Side-chain chemistry of a minibinder against an ANR family transcriptional regulator

A surface that mixes charged and polar side chains with a few exposed hydrophobic ones poses an awkward problem: a binder has to cover the greasy patches while giving the neighbouring polar groups partners to replace the water they lose. This site on an ANR family transcriptional regulator was such a surface, spread over helices and adjoining loops.

Target sequence: MNKFDQLMNQGKELEAKKLYRRAADKYNQAFSISTPGSPDGLSYQEKESKAAADRCLSKAKIKVTESYL

Starting minibinder, 93 residues: PSVGEQRAEIEQLLREIEEIVQQVIEKLGSSPVVERHLQVQLDFVKEIDDALRAGGMSLQEGIDILKNSRQKLRDLKAEGLKKLAEAQAAANQ

This is the structural model for those sequences.
């Protein structure tokens, strides 16, 4: 299993545990080693990892807001 | 480590990250791919800094994550400079 897939799997495990900021960190690490896209667009790996990171950062904000209220 | 030591380490990490960002902009700022990766890392670091200031994450968790971001920015700089050097060498043939 290549490093990108390892990082994505680690992010998915953390996300399942609702450790969203840690999950976002793993997905962001996966983004940093993704196959680079073109100037006009992201590669599949870049899109997948960035989407997952953004999803988890959003979930982290929602979780904090719900606790506050 | 004490809370004061942890806060000092966070501030040092953010300063080092800012320095790397400035070097990437200065040396590699014309590359759209590098600029895109840089912006993704900056947005991520901003989200972590905001969470730390709001008290929404532990200081040690923030330190661990910011160290990862620092390393990824170092890697972005190194890879960008390597590709620039390769392009310059090819142009000189």
């Amino acid at each position: 299993m290549n490093k990108f897939d390892q990082l994505m799997n680690q992010g998915k495990e953390l996300e399942a545990k609702k450790l969203y900021r840690r999950a976002a960190d793993k997905y962001n690490q996966a983004f940093s080693i993704s196959t680079p896209g073109s100037p006009d667009g992201l590669s599949y790996q870049e899109k997948e990892s960035k989407a997952a990171a953004d999803r988890c950062l959003s979930k982290a904000k929602i979780k904090v807001t719900e606790s506050y209220l | 480590p004490s809370v004061g030591e942890q806060r000092a380490e966070i501030e040092q990490l953010l300063r080092e990250i800012e320095e790397i960002v400035q070097q990437v902009i200065e040396k590699l700022g014309s590359s759209p791919v590098v600029e895109r990766h840089l912006q993704v890392q900056l947005d991520f670091v901003k989200e972590i800094d905001d969470a730390l200031r709001a008290g929404g994450m532990s200081l040690q968790e923030g330190i661990d994550i910011l160290k990862n971001s620092r390393q990824k920015l170092r890697d972005l700089k190194a890879e960008g400079l390597k590709k620039l050097a390769e392009a310059q060498a090819a142009a000189n043939q």

The binder initially met the target through its second and third helices and the loop between them. Each design was made from the running best and compared with it. All structures and interface effects described here were computed, not measured.

The first design changed the binder's Phe44 to Ile. From the second helix, the phenyl ring had rested against the target's Ala24, Asp25, Asn28 and Leu57. The predicted effect was strongly negative, and no reliable binding arrangement emerged. A shorter, branched side chain probably could not span that patch as the flat ring had.

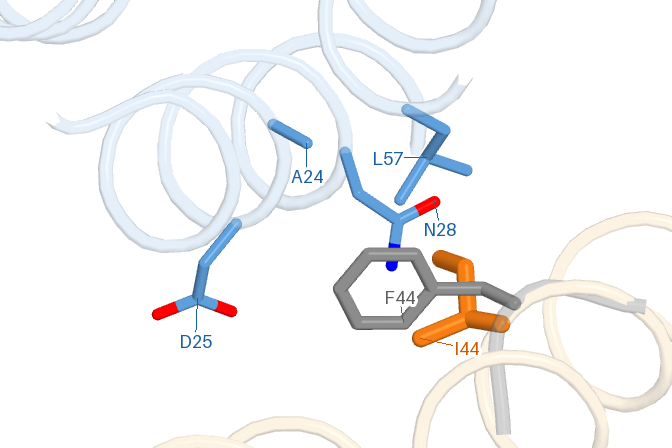
Phe44 to Ile near target Ala24, Asp25, Asn28 and Leu57, with the old side chain gray, the new one orange and target residues blue. Throughout, dashed lines are the polar contacts of just the one model drawn; only those that persist from model to model count as bonds in the text.

Next, binder Phe44 to Ser was paired with Lys72 to Tyr, replacing both the ring and a third-helix lysine that lay against the target's Gln29 and Ser32. The modelled interaction became far weaker, and the binder could not be placed with confidence. Loss of the ring was a plausible cause, although the tyrosine's share could not be separated.

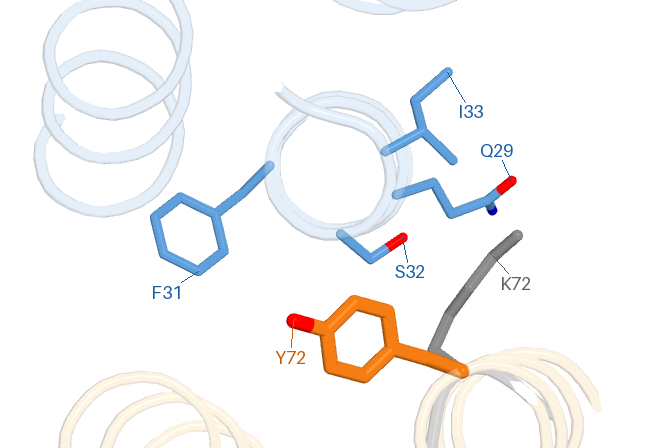
Lys72 to Tyr, with target Gln29, Phe31, Ser32 and Ile33.

The binder's Glu47 touched target Leu57 and formed a salt bridge with target Lys61. Changing Glu47 to Pro was expected to hurt badly, and gave no dependable complex. Proline removes the charge, but it also lacks a backbone amide hydrogen and may have distorted the helix that carried much of the interface.

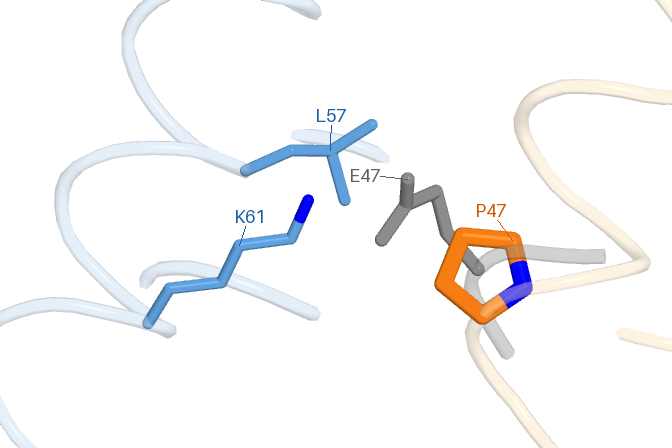
Glu47 to Pro beside target Leu57 and Lys61.

Another design combined binder Val40 to Ile, Phe44 to Glu and Ile65 to Leu. Near the ring's patch, the valine had contacted target Phe31 and Lys50, and the isoleucine target Arg21 and Asp25. Together they had a large negative predicted effect and left the docking uncertain. The glutamate was the likeliest cause, since it would put a negative charge near target Asp25, but it was not tested alone.

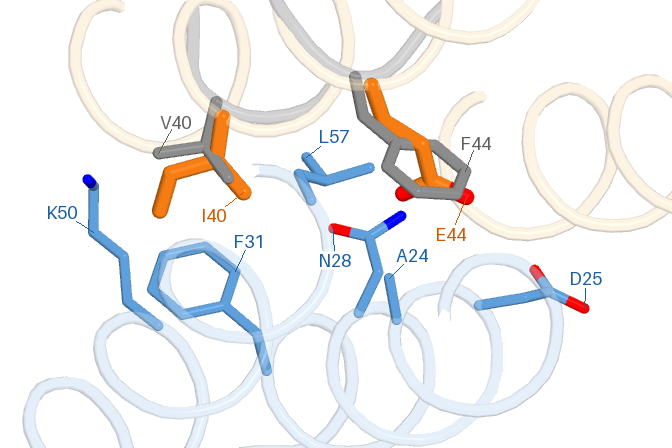
Phe44 to Glu and Val40 to Ile among target Ala24, Asp25, Asn28, Phe31, Lys50 and Leu57.

In the binder's connecting loop, Met57 to Trp replaced a side chain that leaned on target Arg21. The modelled interaction grew far stronger, and this became the running best. Tryptophan met the same arginine, perhaps offering it a broader, electron-rich face. Elsewhere, binder Val33 gained contact with target Gly37 and Ser38, and binder Arg36 hydrogen bonded to the backbone of target Gly41. Some contacts disappeared, including the hydrogen bond from binder His37 to target Glu46, so the benefit may have involved a wider resettling of the interface.

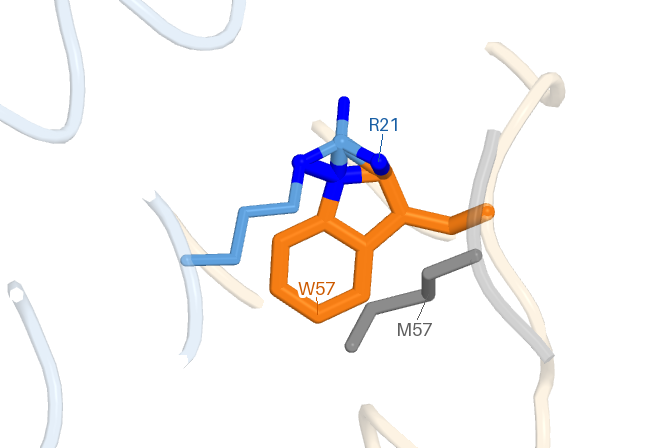
Met57 to Trp next to target Arg21.

With Trp57 carried forward, binder Asn68 to Arg altered a third-helix residue that hydrogen bonded to target Asp25 and touched target Gln29. The mutation was expected to hurt greatly, and no convincing placement was found. Although arginine complements aspartate in charge, it was probably too long for a spot that a compact amide had filled.

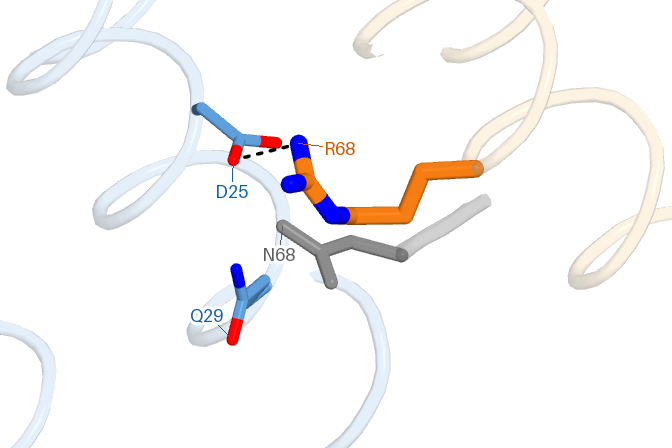
Asn68 to Arg, with target Asp25 and Gln29.

Binder Val33 to Gln came together with Glu61 to Tyr. The valine had nestled against the target loop at Gly37, Ser38 and Pro39, while the glutamate formed a salt bridge with target Arg22. The modelled interaction was much weaker. The binder sat differently, with its Gln33 against target Asp40 and its Tyr61 hydrogen bonded to target Gln29. Changing both ends of the interface may have removed what held it in register.

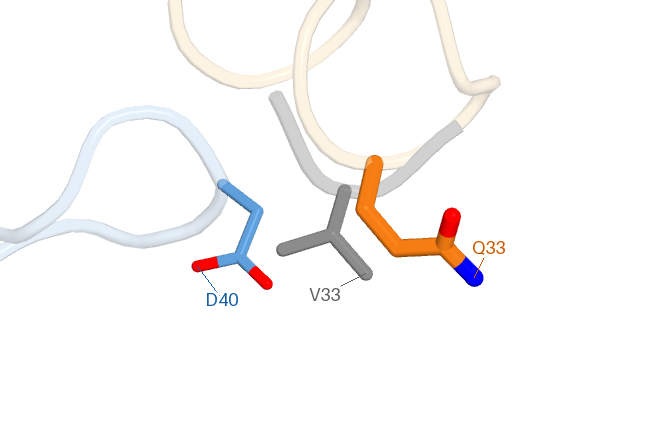
Val33 to Gln near target Asp40.

The pairing of binder Val33 to Tyr with Phe44 to Gln changed the same loop contact, along with the ring that now covered target Ala24, Asn28 and Leu57. Its predicted effect was sharply negative, with no trustworthy bound arrangement. Tyrosine may have crowded the loop, or glutamine may have been too polar to replace the ring, or both.

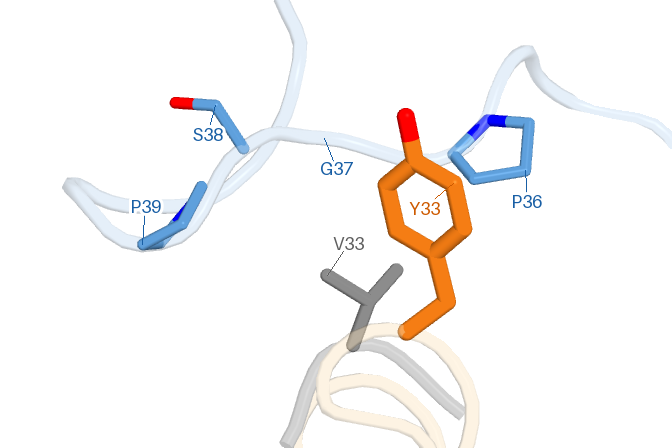
Val33 to Tyr beside target Pro36, Gly37, Ser38 and Pro39.

Binder Phe44 to Leu, on its own, offered those same three target residues an aliphatic side chain in place of the ring. The modelled interaction weakened greatly, and the binder's position became uncertain. Taken with the isoleucine result, this suggested that hydrophobicity was insufficient without the ring's reach and shape.

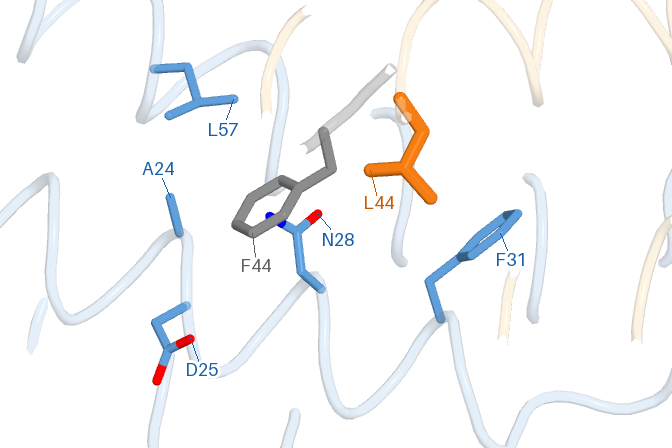
Phe44 to Leu among target Ala24, Asp25, Asn28, Phe31 and Leu57.

The binder's Arg36 hydrogen bonded to the backbone of target Ser38 and Gly41 and lay along target Leu42. For Arg36 to Met, the predicted effect was heavily negative. The binder adopted another orientation, in which methionine had no consistent partner. It kept a long flexible chain but could not donate the hydrogen bonds that had probably secured the target loop.

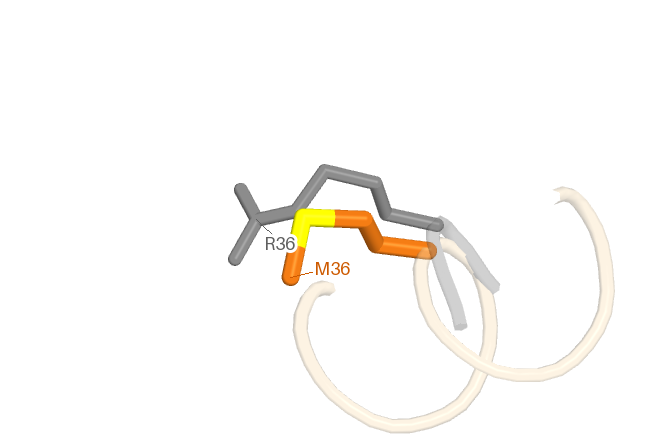
Arg36 to Met, with no target residue close enough to be drawn.

Binder His37 to Leu was then combined with Glu61 to Asp. The histidine had touched target Phe31 and Ser32, and the glutamate had paired with target Arg22. These mutations were expected to hurt severely, and yielded no well-defined complex. Leucine gave up a polar ring and aspartate shortened the acid's reach; either could have mattered.

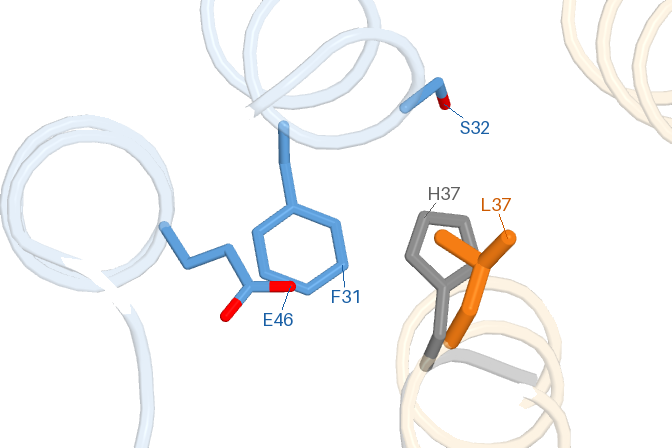
His37 to Leu near target Phe31, Ser32 and Glu46.

A triple mutation changed binder Val40 to Trp, Asn68 to Asp and Lys72 to His. On the target, the valine had met Phe31 and Lys50, the asparagine Asp25 and Gln29, and the lysine Gln29 and Ser32. A far weaker modelled interaction resulted, without a reliable docking. Tryptophan may have been too bulky, and the new aspartate may have repelled target Asp25, but the individual effects were unresolved.

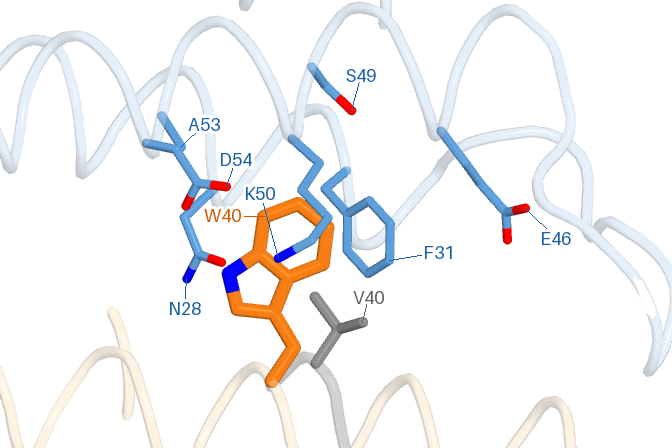
Val40 to Trp amid target residues including Asn28, Phe31, Glu46 and Lys50.

Binder Arg36 to Lys kept the positive charge on the side chain that bonded to the backbone of target Ser38 and Gly41. The predicted effect was again large and negative, and the binder found no clear seat. Since neither lysine nor methionine could substitute, the loop seemed to favor arginine's flat guanidinium group, which can donate several hydrogen bonds across a broad edge.

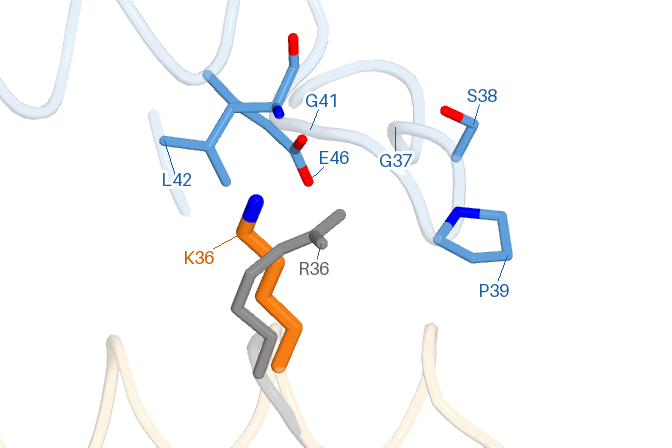
Arg36 to Lys, with target residues including Ser38, Gly41, Leu42 and Glu46.

Binder Lys72 to Asn replaced a residue that touched target Gln29 and Ser32 and lay close to target Lys3. The mutation was expected to help, and it joined Trp57 in the running best. Asparagine hydrogen bonded to target Ser32, and probably also relieved repulsion between the two lysines. Elsewhere, binder Pro32 regained contact with target Pro39 and binder Phe44 with target Asp25, while some packing against the target's loop glycines was lost.

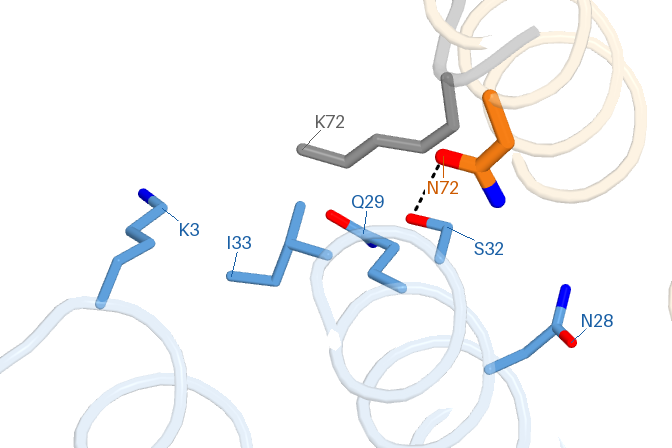
Lys72 to Asn near target Lys3, Asn28, Gln29, Ser32 and Ile33.

On that background came binder Leu42 to Val and Glu47 to Gly. The leucine had no persistent target contact, whereas the glutamate still touched target Leu57 and paired with target Lys61. The modelled interaction became much weaker. Valine likewise found no regular partner, and glycine only grazed the glutamate's former neighbours. Losing the packing and salt bridge with nothing in exchange was a possible explanation, though neither mutation was isolated.

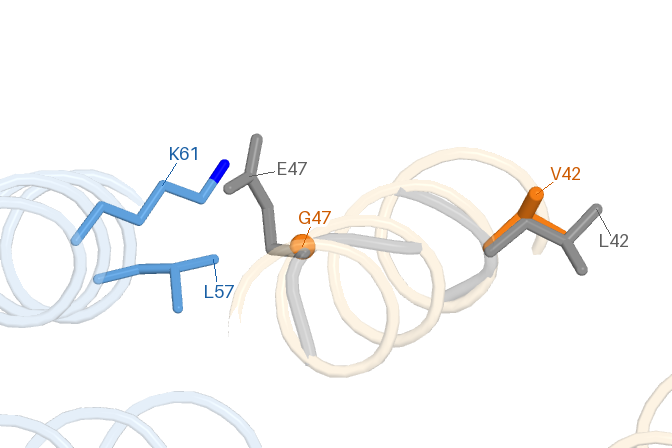
Glu47 to Gly and Leu42 to Val, with target Leu57 and Lys61.

Binder Leu42 to Val was also tried with Trp57 to Met and Ser58 to Pro. Of the old residues, only the tryptophan had consistently touched the target, at Arg21. The predicted effect was positive, and all three mutations were carried forward. Methionine kept that contact, while valine and proline made no lasting ones. The backbone of binder Gly56 hydrogen bonded to target Arg21, and binder Asp64 gained a salt bridge with target Arg22. Proline might have stiffened the loop in a useful shape, but no single mutation could be credited. Tryptophan was evidently dispensable in this combination.

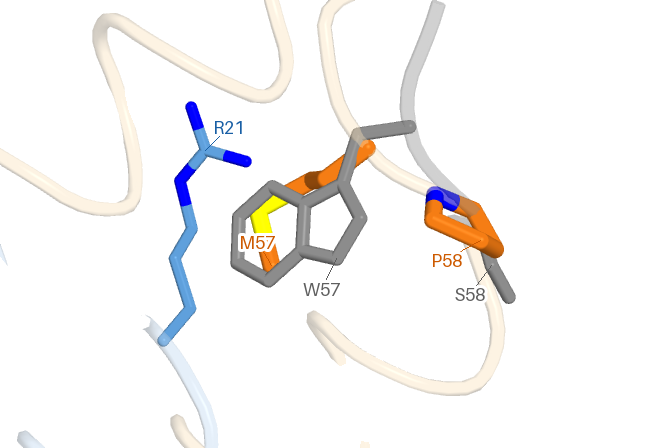
Trp57 to Met and Ser58 to Pro beside target Arg21.

The next design changed binder His37 to Glu and Glu61 to His. At this stage the histidine lay against target Phe31 and hydrogen bonded to target Glu46, and the glutamate touched target Arg22. The exchange was expected to hurt a great deal, and no credible complex formed. It plausibly spoiled the charge matching in both places, setting an acid beside target Glu46 and withdrawing one from the target's arginines.

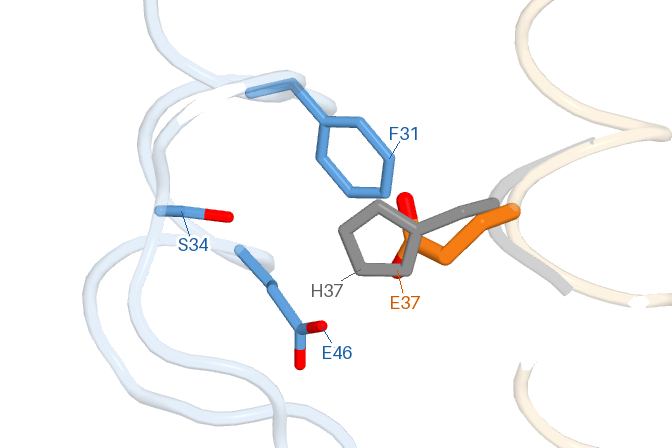
His37 to Glu near target Phe31, Ser34 and Glu46.

Binder Glu35 to Met was combined with Glu47 to Gly. The first glutamate had no regular target partner, and the second retained its contact with target Leu57 and salt bridge to target Lys61. The modelled interaction got stronger, making this the running best. The new residues only brushed the target's C-terminal tail, methionine at Leu69 and glycine at Ile62, Lys63 and Val64. Binder Gln39, however, now lay against target Glu66 and Leu69 and hydrogen bonded to the backbone of target Ser67, while binder Gly56 lost its bond to target Arg21.

Glycine may have left room for the tail to settle along the helix, a compensation not seen in the earlier Gly47 design. Both the accompanying mutation and the background differed, so the gain could not be assigned to glycine alone.

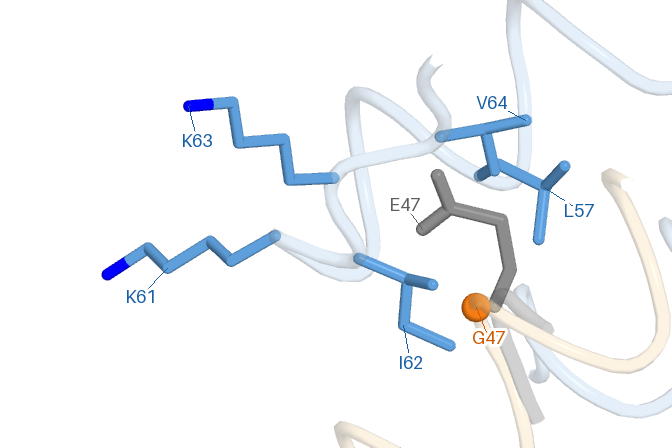
Glu47 to Gly, with target Leu57, Lys61, Ile62, Lys63 and Val64.

Binder Phe44 to Leu was tried in this new setting, where the ring contacted target Ala24, Asp25, Asn28 and Leu57. The predicted effect was strongly negative. Leucine kept the first three contacts but no longer reached target Leu57. The backbone of binder Val40 gained a hydrogen bond to target Asn28 and binder Ile48 met target Arg21, yet binder Gln39 lost its hold on the tail. The smaller side chain probably let the helix settle differently, at the expense of those outer contacts.

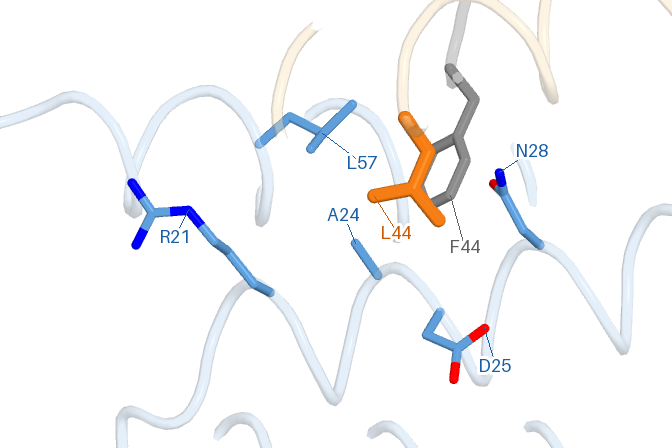
Phe44 to Leu among target Arg21, Ala24, Asp25, Asn28 and Leu57.

The best design overall therefore carried Glu35 to Met, Leu42 to Val, Glu47 to Gly, Ser58 to Pro and Lys72 to Asn, with the binder's original Met57 restored. Its interface was confidently predicted, and its modelled interaction was far stronger than that of the start.

Final sequence: PSVGEQRAEIEQLLREIEEIVQQVIEKLGSSPVVMRHLQVQVDFVKGIDDALRAGGMPLQEGIDILKNSRQNLRDLKAEGLKKLAEAQAAANQ

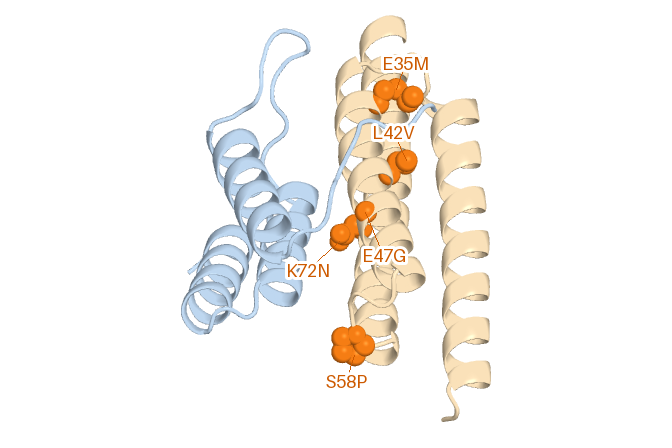
The whole final complex, with the target pale blue, the binder pale orange and side chains that differ from the start as orange spheres.

The predictions favored a binder whose second helix presented Phe44 to the patch between target Ala24 and Leu57, and Arg36 to the loop backbone around target Ser38. Even conservative replacements at these positions were expected to hurt badly. Compact hydrophobic residues at binder positions 33 and 40, and binder His37 beside target Phe31 and Glu46, also appeared suitable, though that evidence came from combined mutations.

On the third helix, the models preferred short neutral amides, with Asn68 facing target Asp25 and Asn72 facing target Ser32. The target's Arg21 and Arg22 were met by the binder's acidic Glu61 and Asp64 and, depending on context, methionine or tryptophan at position 57. The best design also engaged the target's tail, placing binder Gln39 and Asp43 at target Ser67 and binder Leu38 and Val42 against target Leu69. The predictions argued against proline within the second helix and, less directly, against bulky residues at the small packing positions, acids facing target Asp25 or Glu46, and giving up a salt bridge without gaining contacts in return.